# Reshaping a minibinder for the antirestriction protein ArdA

Our target is the antirestriction protein ArdA from Cytophagales.

Target sequence: MNLKAKCSETATMSSYLTILELIARVRLGKEVEQWLSYVQEAESAFIRWLSIGKDKNQFIVTYFESFDEGDEGFHDVHEFSVLDPEDAPYGTGYEFDSVEEALAFATEAYGASIDKFVAGGMIYTEYAKHFLHPPM

Starting binder: MRRVDGPNFTPEQRRRIDELAQLGIDQGWTLAEARRYLRREVPDPAEAKAIQDLFHYQLYLAARAQ

Predicted complex (target, then binder):
């Protein structure tokens, strides 16, 4: 692999938080995010993803289903429209007393993996990776 | 498990959201056209996002019914 191609692949790789980084960030009120899955329908595709954050000493797991509106030059998942806006226009949120409870809920309810969280705002790196290596 | 409520729009805001999403449907906007309109005409980012989401969802439901 030449240096140019290697740099391009590196730019699309996700930087997953260690478990210690994950817990520390969330306790400090810094958001973390995780790509859960990609759902393909005939003419539409959706991204299932979630975030964990802190508000008023409660830890909030927020679940999103976003339309895949991206292309080679547009990877900003946060800008994508949210599916079913009447019930959850800003995602579906649940609050917990501890980081441990929030993480357990994310795993049990949504199939999250403890070792695949990225820093808040970095979900686009998962989208870029998916775009290069689609599940088909 | 304790559900967290989303942002509260006033009834006037909700009516405006519904009306502008429907305008986009009635005018046959693409998503790009809708985003351009909302960036120009709707100063509140939360309201603009709500309109975009509703418009896109209505397009999705219409496509799905075929």
């Amino acid at each position: 692999m030449n240096l140019k191609a290697k740099c391009s692949e590196t730019a699309t790789m996700s930087s997953y938080l260690t478990i210690l980084e994950l817990i520390a960030r969330v306790r400090l009120g810094k958001e973390v995010e995780q790509w859960l899955s990609y759902v393909q329908e005939a003419e539409s595709a959706f991204i299932r993803w979630l975030s964990i954050g802190k508000d008023k000493n409660q830890f909030i797991v927020t679940y999103f289903e976003s339309f895949d509106e991206g292309d080679e030059g547009f990877h900003d998942v946060h800008e994508f429209s949210v599916l079913d806006p009447e019930d959850a226009p800003y995602g579906t949120g649940y609050e917990f007393d501890s980081v441990e409870e929030a993480l357990a809920f994310a795993t049990e309810a949504y199939g999250a993996s403890i070792d695949k969280f990225v820093a808040g705002g970095m979900i686009y790196t998962e989208y870029a990776k998916h775009f290069l290596h689609p599940p088909m | 498990m304790r559900r967290v409520d989303g942002p509260n729009f006033t009834p006037e805001q909700r009516r405006r959201i519904d009306e502008l999403a429907q305008l986009g449907i009635d005018q046959g906007w693409t998503l790009a056209e809708a985003r351009r309109y909302l960036r120009r005409e709707v100063p509140d980012p939360a309201e603009a996002k709500a309109i975009q989401d509703l418009f896109h969802y209505q397009l999705y439901l219409a496509a799905r019914a075929q």

Every structure and outcome here comes from computation, and none from measurement.

## Round 1: p.Leu31Ile

We begin in the binder's second helix, where Leu31 only grazes the target's Glu69. The binder bearing p.Leu31Ile is predicted to stick far better than the starting design, and becomes the running best. Ile31 rests against Glu69, perhaps because branching nearer the backbone fits this spot more snugly.

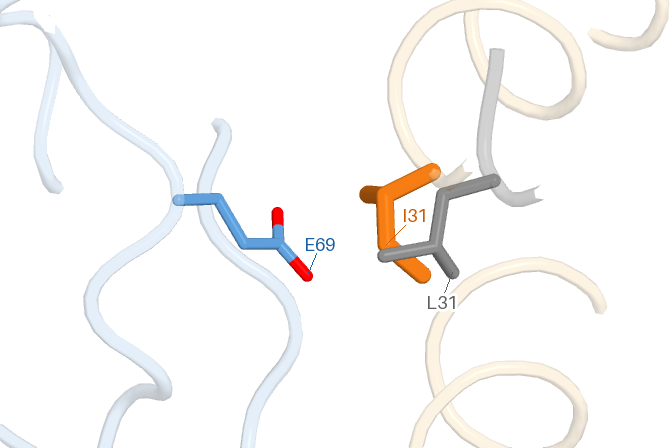
The p.Leu31Ile swap beside Glu69, with the old side chain gray, the new one orange and the target blue. Only one of the repeated predictions is pictured each time, with dashes for its possible hydrogen bonds; the text follows the consensus of the predictions, so the two can differ.

## Round 2: p.Asp53Asn

In the binder's third helix, Asp53 touches target Ser81 and Val82, hydrogen-bonding to the latter's backbone. The prediction is that p.Asp53Asn strengthens binding, so we keep it. Asn53 preserves those contacts and adds a hydrogen bond to the backbone of target Pro89. The likely reason is that an amide can donate a hydrogen to a carbonyl, which a charged carboxylate cannot.

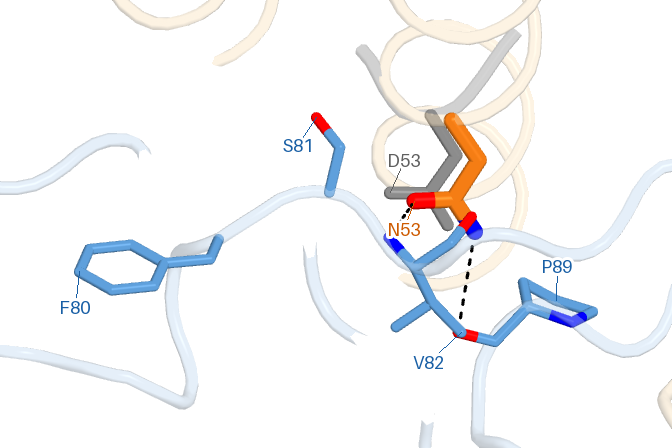
The p.Asp53Asn swap with target Ser81, Val82 and Pro89.

## Round 3: p.Phe9Trp

Phe9, in the binder's opening loop, just brushes target Pro89. With p.Phe9Trp in place, the modelled binder holds about as before, and the running best stands. Trp9 hydrogen-bonds to target Asp87, so an extra bond need not bring a gain.

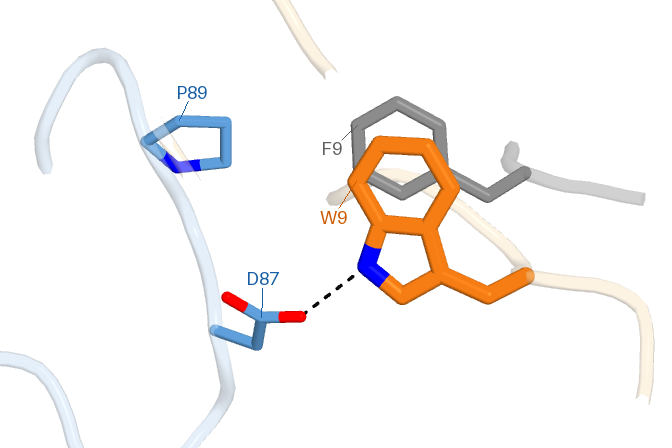
The p.Phe9Trp swap with target Asp87 and Pro89.

## Round 4: p.Leu59Gln

Now take p.Leu59Gln, at a third-helix binder position with no lasting target contact. The computed hold? About the same, so leucine stays. Gln59 finds no steady partner either, which probably explains the indifference.

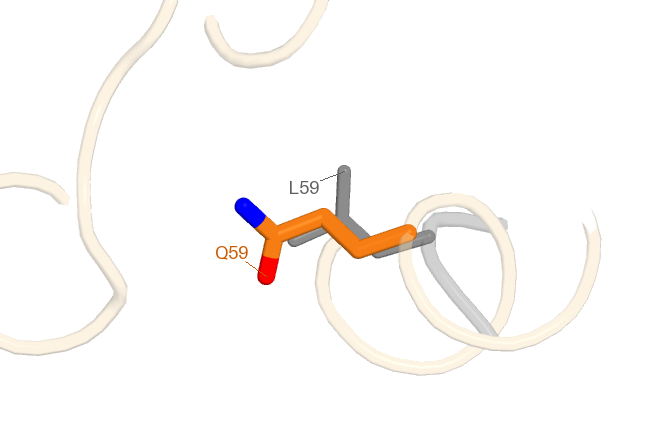
The p.Leu59Gln swap, with no target residue near enough to draw.

## Round 5: p.Ile31Ser

We return to the binder's Ile31, lying against target Glu69. Relative to the running best, p.Ile31Ser makes a far poorer predicted binder, and is dropped. Serine still touches Glu69, so contact alone explains little. Taking leucine and serine together, I infer that both nonpolar bulk and its shape matter.

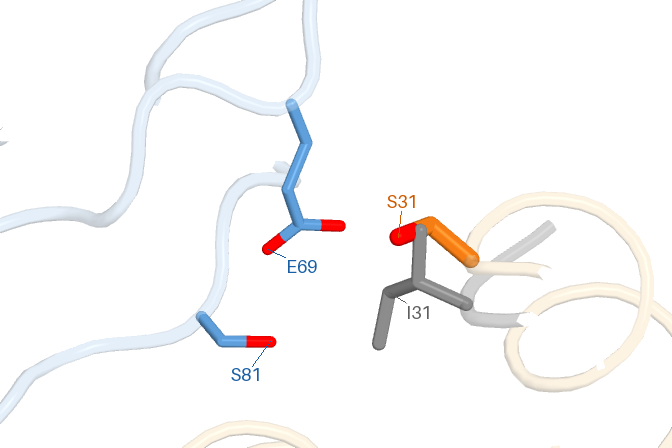
The p.Ile31Ser swap with target Glu69 and Ser81.

## Round 6: p.Arg35Val

Arg35, in the binder's second helix, forms a salt bridge with target Glu69 and leans on Phe74. The computed effect of p.Arg35Val on binding is strongly unfavorable, so arginine stays. Val35 has no steady target contact, presumably being too short to reach either partner, and it offers no charge.

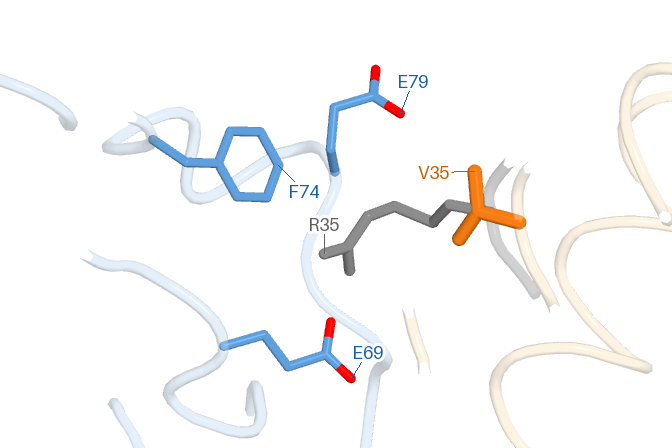
The p.Arg35Val swap with target Glu69, Phe74 and Glu79.

## Round 7: p.Arg3Pro and p.Phe9Trp

In the binder's opening loop, Arg3 lies against target Thr92 and Tyr94, while Phe9 skims target Pro89. The binder bearing p.Arg3Pro and p.Phe9Trp is expected to stick about as well as the running best, and neither swap is kept. Pro3 retains Tyr94, and Trp9 only brushes target Glu86 and Pro89. Both positions seem tolerant, though opposing effects could cancel.

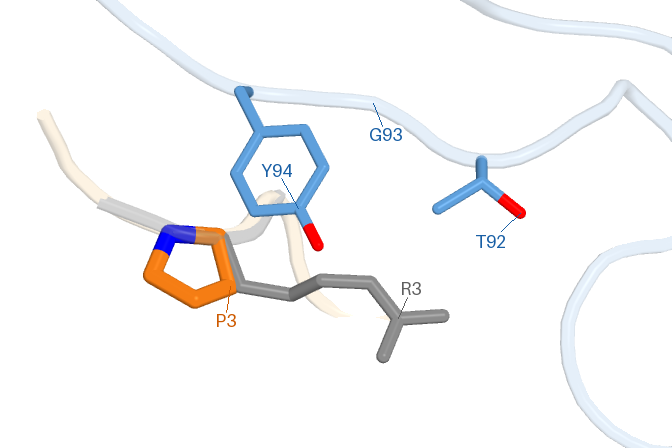
The p.Arg3Pro swap with target Thr92, Gly93 and Tyr94.

## Round 8: p.Arg35Trp

Here a large aromatic replaces the binder's Arg35, the partner of target Glu69 and Phe74. The prediction is that p.Arg35Trp greatly weakens binding, so we discard it. Trp35 hydrogen-bonds to Glu69, but the salt bridge and Phe74 contact go, and binder Pro45 and Ala46 release target Tyr90. A neutral hydrogen bond seems a poor substitute for a charge pair.

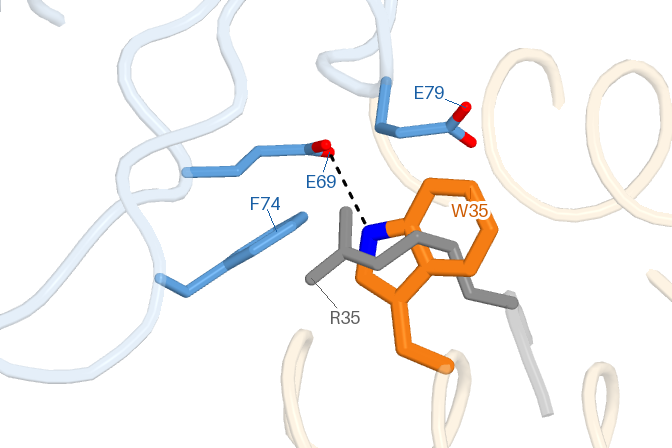
The p.Arg35Trp swap with target Glu69, Phe74 and Glu79.

## Round 9: p.His56Arg and p.Tyr57Leu

On the binder's third helix, His56 touches target Phe67, Glu69 and Ser81, hydrogen-bonding to Glu69. Its neighbor Tyr57 rests on target Leu83 and Pro85. Once p.His56Arg and p.Tyr57Leu are in, the binder is predicted to bind more tightly, and we carry both forward.

Arg56 keeps Phe67 and Ser81 and forms a salt bridge with Glu69, while Leu57 scarcely reaches Leu83. The new charge pair may outweigh the lost packing, but we cannot credit either swap alone.

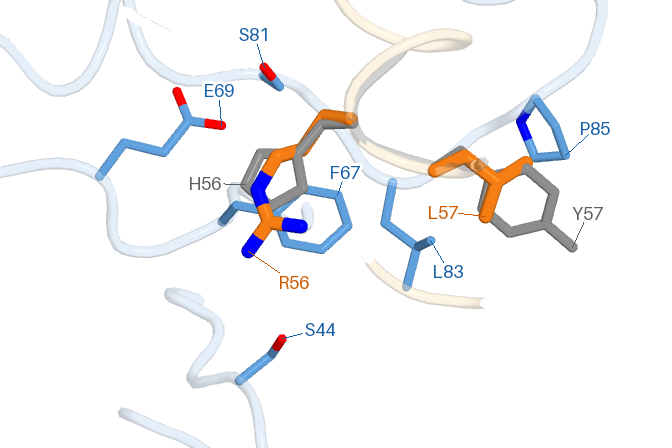
The p.His56Arg and p.Tyr57Leu swaps with target Phe67, Glu69, Ser81, Leu83 and Pro85.

## Round 10: p.Leu57Phe

Next, p.Leu57Phe puts a ring where the binder's leucine grazes target Leu83. The modelled hold? Neither noticeably tighter nor looser, so Leu57 remains. Phe57 settles against target Leu83 and Pro85, suggesting that covering this patch adds little.

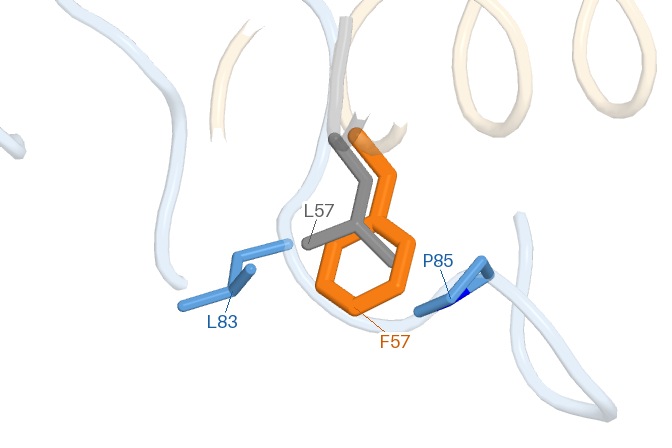
The p.Leu57Phe swap with target Leu83 and Pro85.

## Round 11: p.Tyr60Ile

Farther along that helix, binder Tyr60 hydrogen-bonds to the target's Glu41 and nestles against its Ser44, Phe46 and Phe67. Compared with the running best, p.Tyr60Ile gives a poorer predicted binder, and tyrosine stays. Ile60 keeps only Phe67. This site probably suits a broad ring with a hydroxyl that reaches the acid.

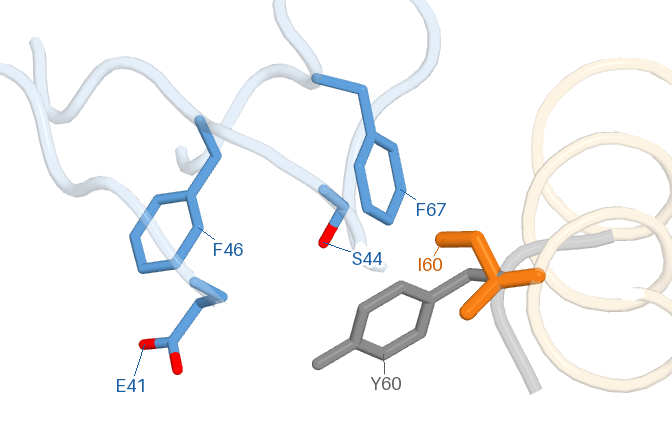
The p.Tyr60Ile swap with target Glu41, Ser44, Phe46 and Phe67.

## Round 12: p.Pro7Leu

Pro7, in the binder's opening loop, sits against target Pro89. For p.Pro7Leu, the computed effect on binding is essentially nil, and we retain proline. Leu7 keeps that contact and adds a backbone-to-backbone hydrogen bond with target Asp87. The contacts don't explain why this brings no benefit.

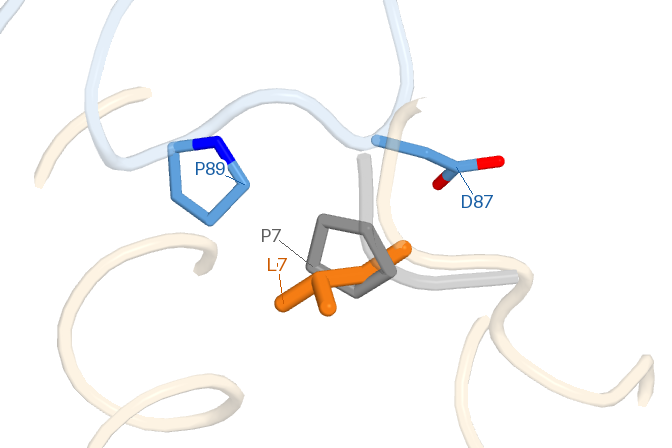
The p.Pro7Leu swap with target Asp87 and Pro89.

## Round 13: p.Asn53Trp

Recall that the binder's Asn53 hydrogen-bonds to the backbones of target Val82 and Pro89. The binder bearing p.Asn53Trp is predicted to stick far worse than the running best, and is set aside. Trp53 touches target Ser81, Asp87 and Pro89, but keeps only the bond to Val82. The binder shifts, and its first two residues lose contacts with the target's strand. The ring is probably too bulky here.

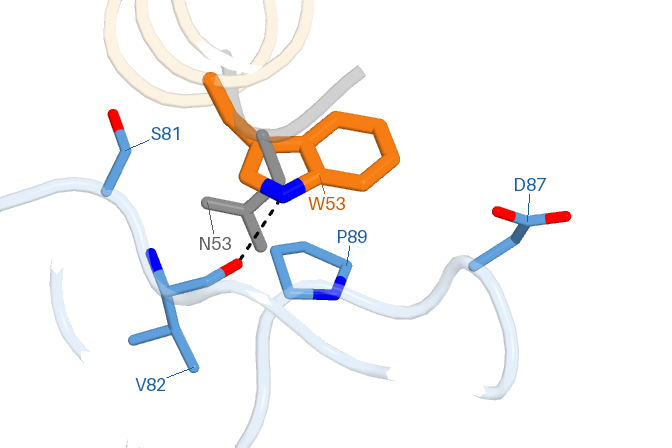
The p.Asn53Trp swap with target Ser81, Val82, Asp87 and Pro89.

## Round 14: p.Arg35Phe

In the running best, binder Arg35 engages target Glu69, Phe74 and the backbone of Glu79. The expectation is that p.Arg35Phe weakens binding, so arginine remains. Phe35 touches Glu69 and Phe74 but makes neither polar bond. That packing may be why it costs less than valine or tryptophan, while all three lack the positive charge.

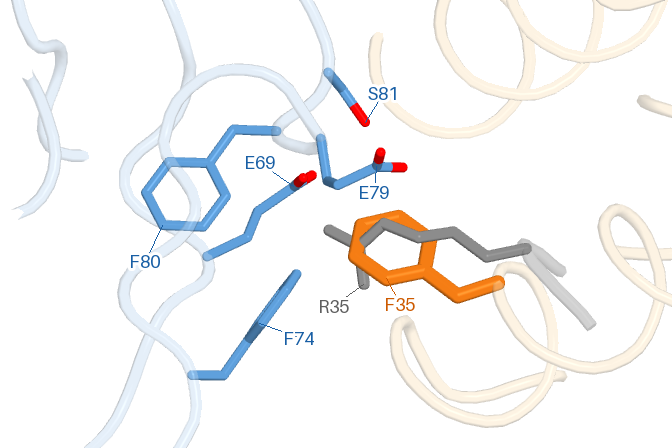
The p.Arg35Phe swap with target Glu69, Phe74 and Glu79.

## Round 15: p.Arg64Asn

Near the end of the binder's third helix, Arg64 forms a salt bridge with target Glu41. With p.Arg64Asn in place, modelled binding is much as before, and the running best stands. Asn64 loses the bridge and merely skims target Glu43. Perhaps a charge pair at the helix's end is too exposed to count for much.

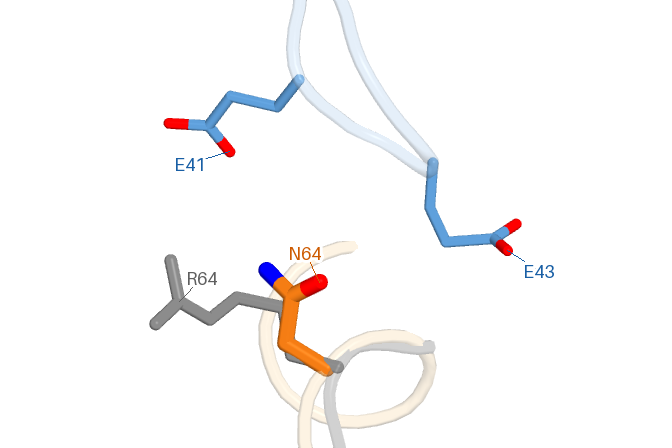
The p.Arg64Asn swap with target Glu41 and Glu43.

## Round 16: p.Val4Met and p.Asn53Glu

The binder's loop residue Val4 pairs backbones with target Gly93 and touches Ile60, Tyr94 and Glu95. Binder Asn53 bonds to target Val82 and Pro89. What do p.Val4Met and p.Asn53Glu do to the predicted hold? It becomes far looser, and both are dropped.

Met4 has no lasting target contact, and Glu53 keeps its bond to Val82 but loses Pro89. Methionine may fit the strand poorly, and glutamate cannot donate as asparagine does, but we cannot divide the blame.

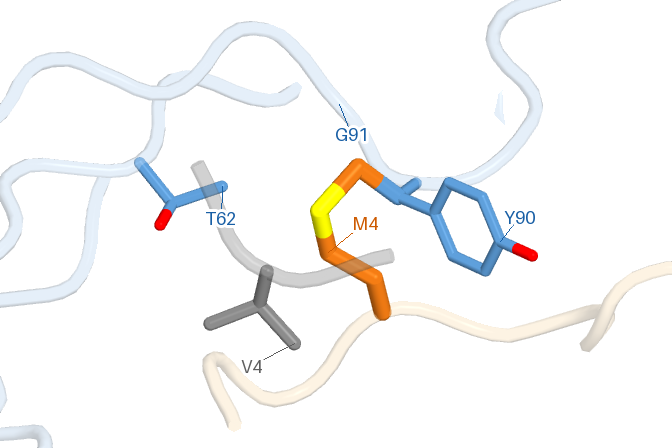
The p.Val4Met swap, with the old binder laid onto the new pose, near target Thr62, Tyr90 and Gly91.

## Round 17: p.Met1Gln

At the binder's tip, Met1 lies against target Tyr94, Phe96 and Phe105. Relative to the running best, p.Met1Gln makes a roughly equivalent predicted binder, so methionine stays. Gln1 meets the same rings, suggesting that a flexible chain of similar length suffices.

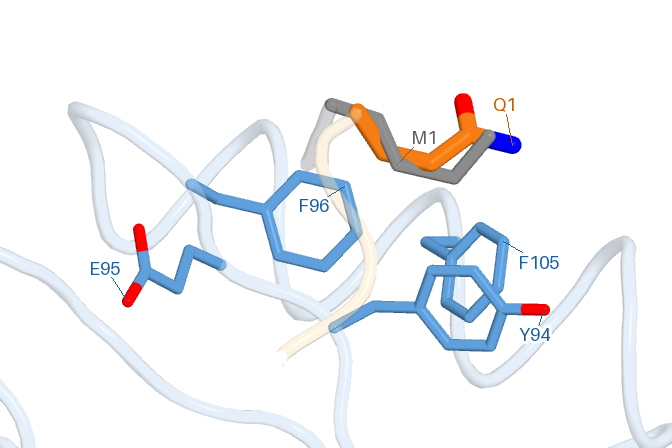
The p.Met1Gln swap with target Tyr94, Phe96 and Phe105.

## Round 18: p.Ala50Met

Ala50, in the binder's third helix, makes only glancing contact with target Pro89. The computed effect of p.Ala50Met on binding is about neutral, and alanine stays. Met50 does rest against Pro89, but ordering a flexible side chain may offset the gain.

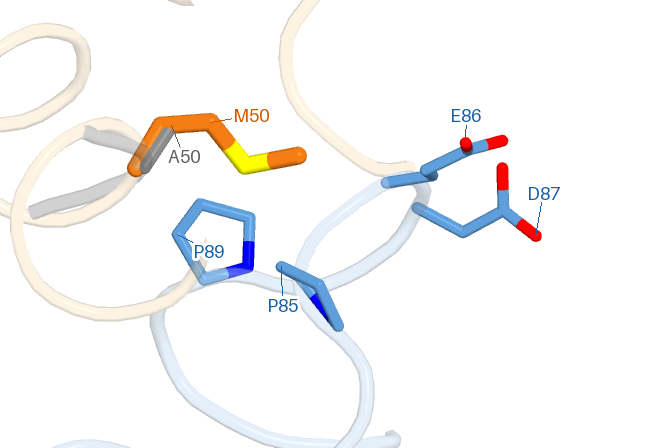
The p.Ala50Met swap with target Pro85, Glu86, Asp87 and Pro89.

## What this target wants

The overall best design carries p.Leu31Ile, p.Asp53Asn, p.His56Arg and p.Tyr57Leu. It is predicted to bind far better than the starting design, with a confidently modelled interface.

Final binder: MRRVDGPNFTPEQRRRIDELAQLGIDQGWTIAEARRYLRREVPDPAEAKAIQNLFRLQLYLAARAQ

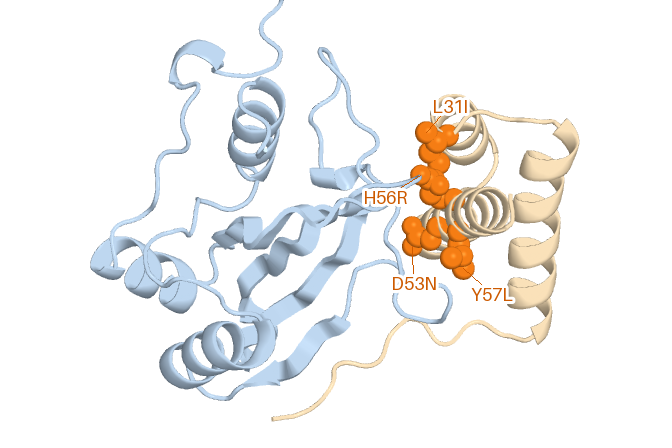
The final complex, with the target pale blue, the binder pale orange and the changed side chains as orange spheres.

So what do the predictions favor? Around target Glu69, they favor a branched, nonpolar Ile31 and a positively charged Arg35 on the binder, plus Arg56 as tested alongside Leu57. Binder position 53 suits a compact amide that bonds to the target's backbone, and position 60 suits tyrosine's ring and hydroxyl. Binder Val4 looks worth preserving against the target's strand, though it is never changed alone.

The predictions are largely indifferent to the swaps tried at binder positions 1, 3, 7, 9, 50, 59 and 64, and to phenylalanine at 57. They argue against serine at 31, uncharged residues at 35, tryptophan at 53, isoleucine at 60, and methionine at 4 combined with glutamate at 53.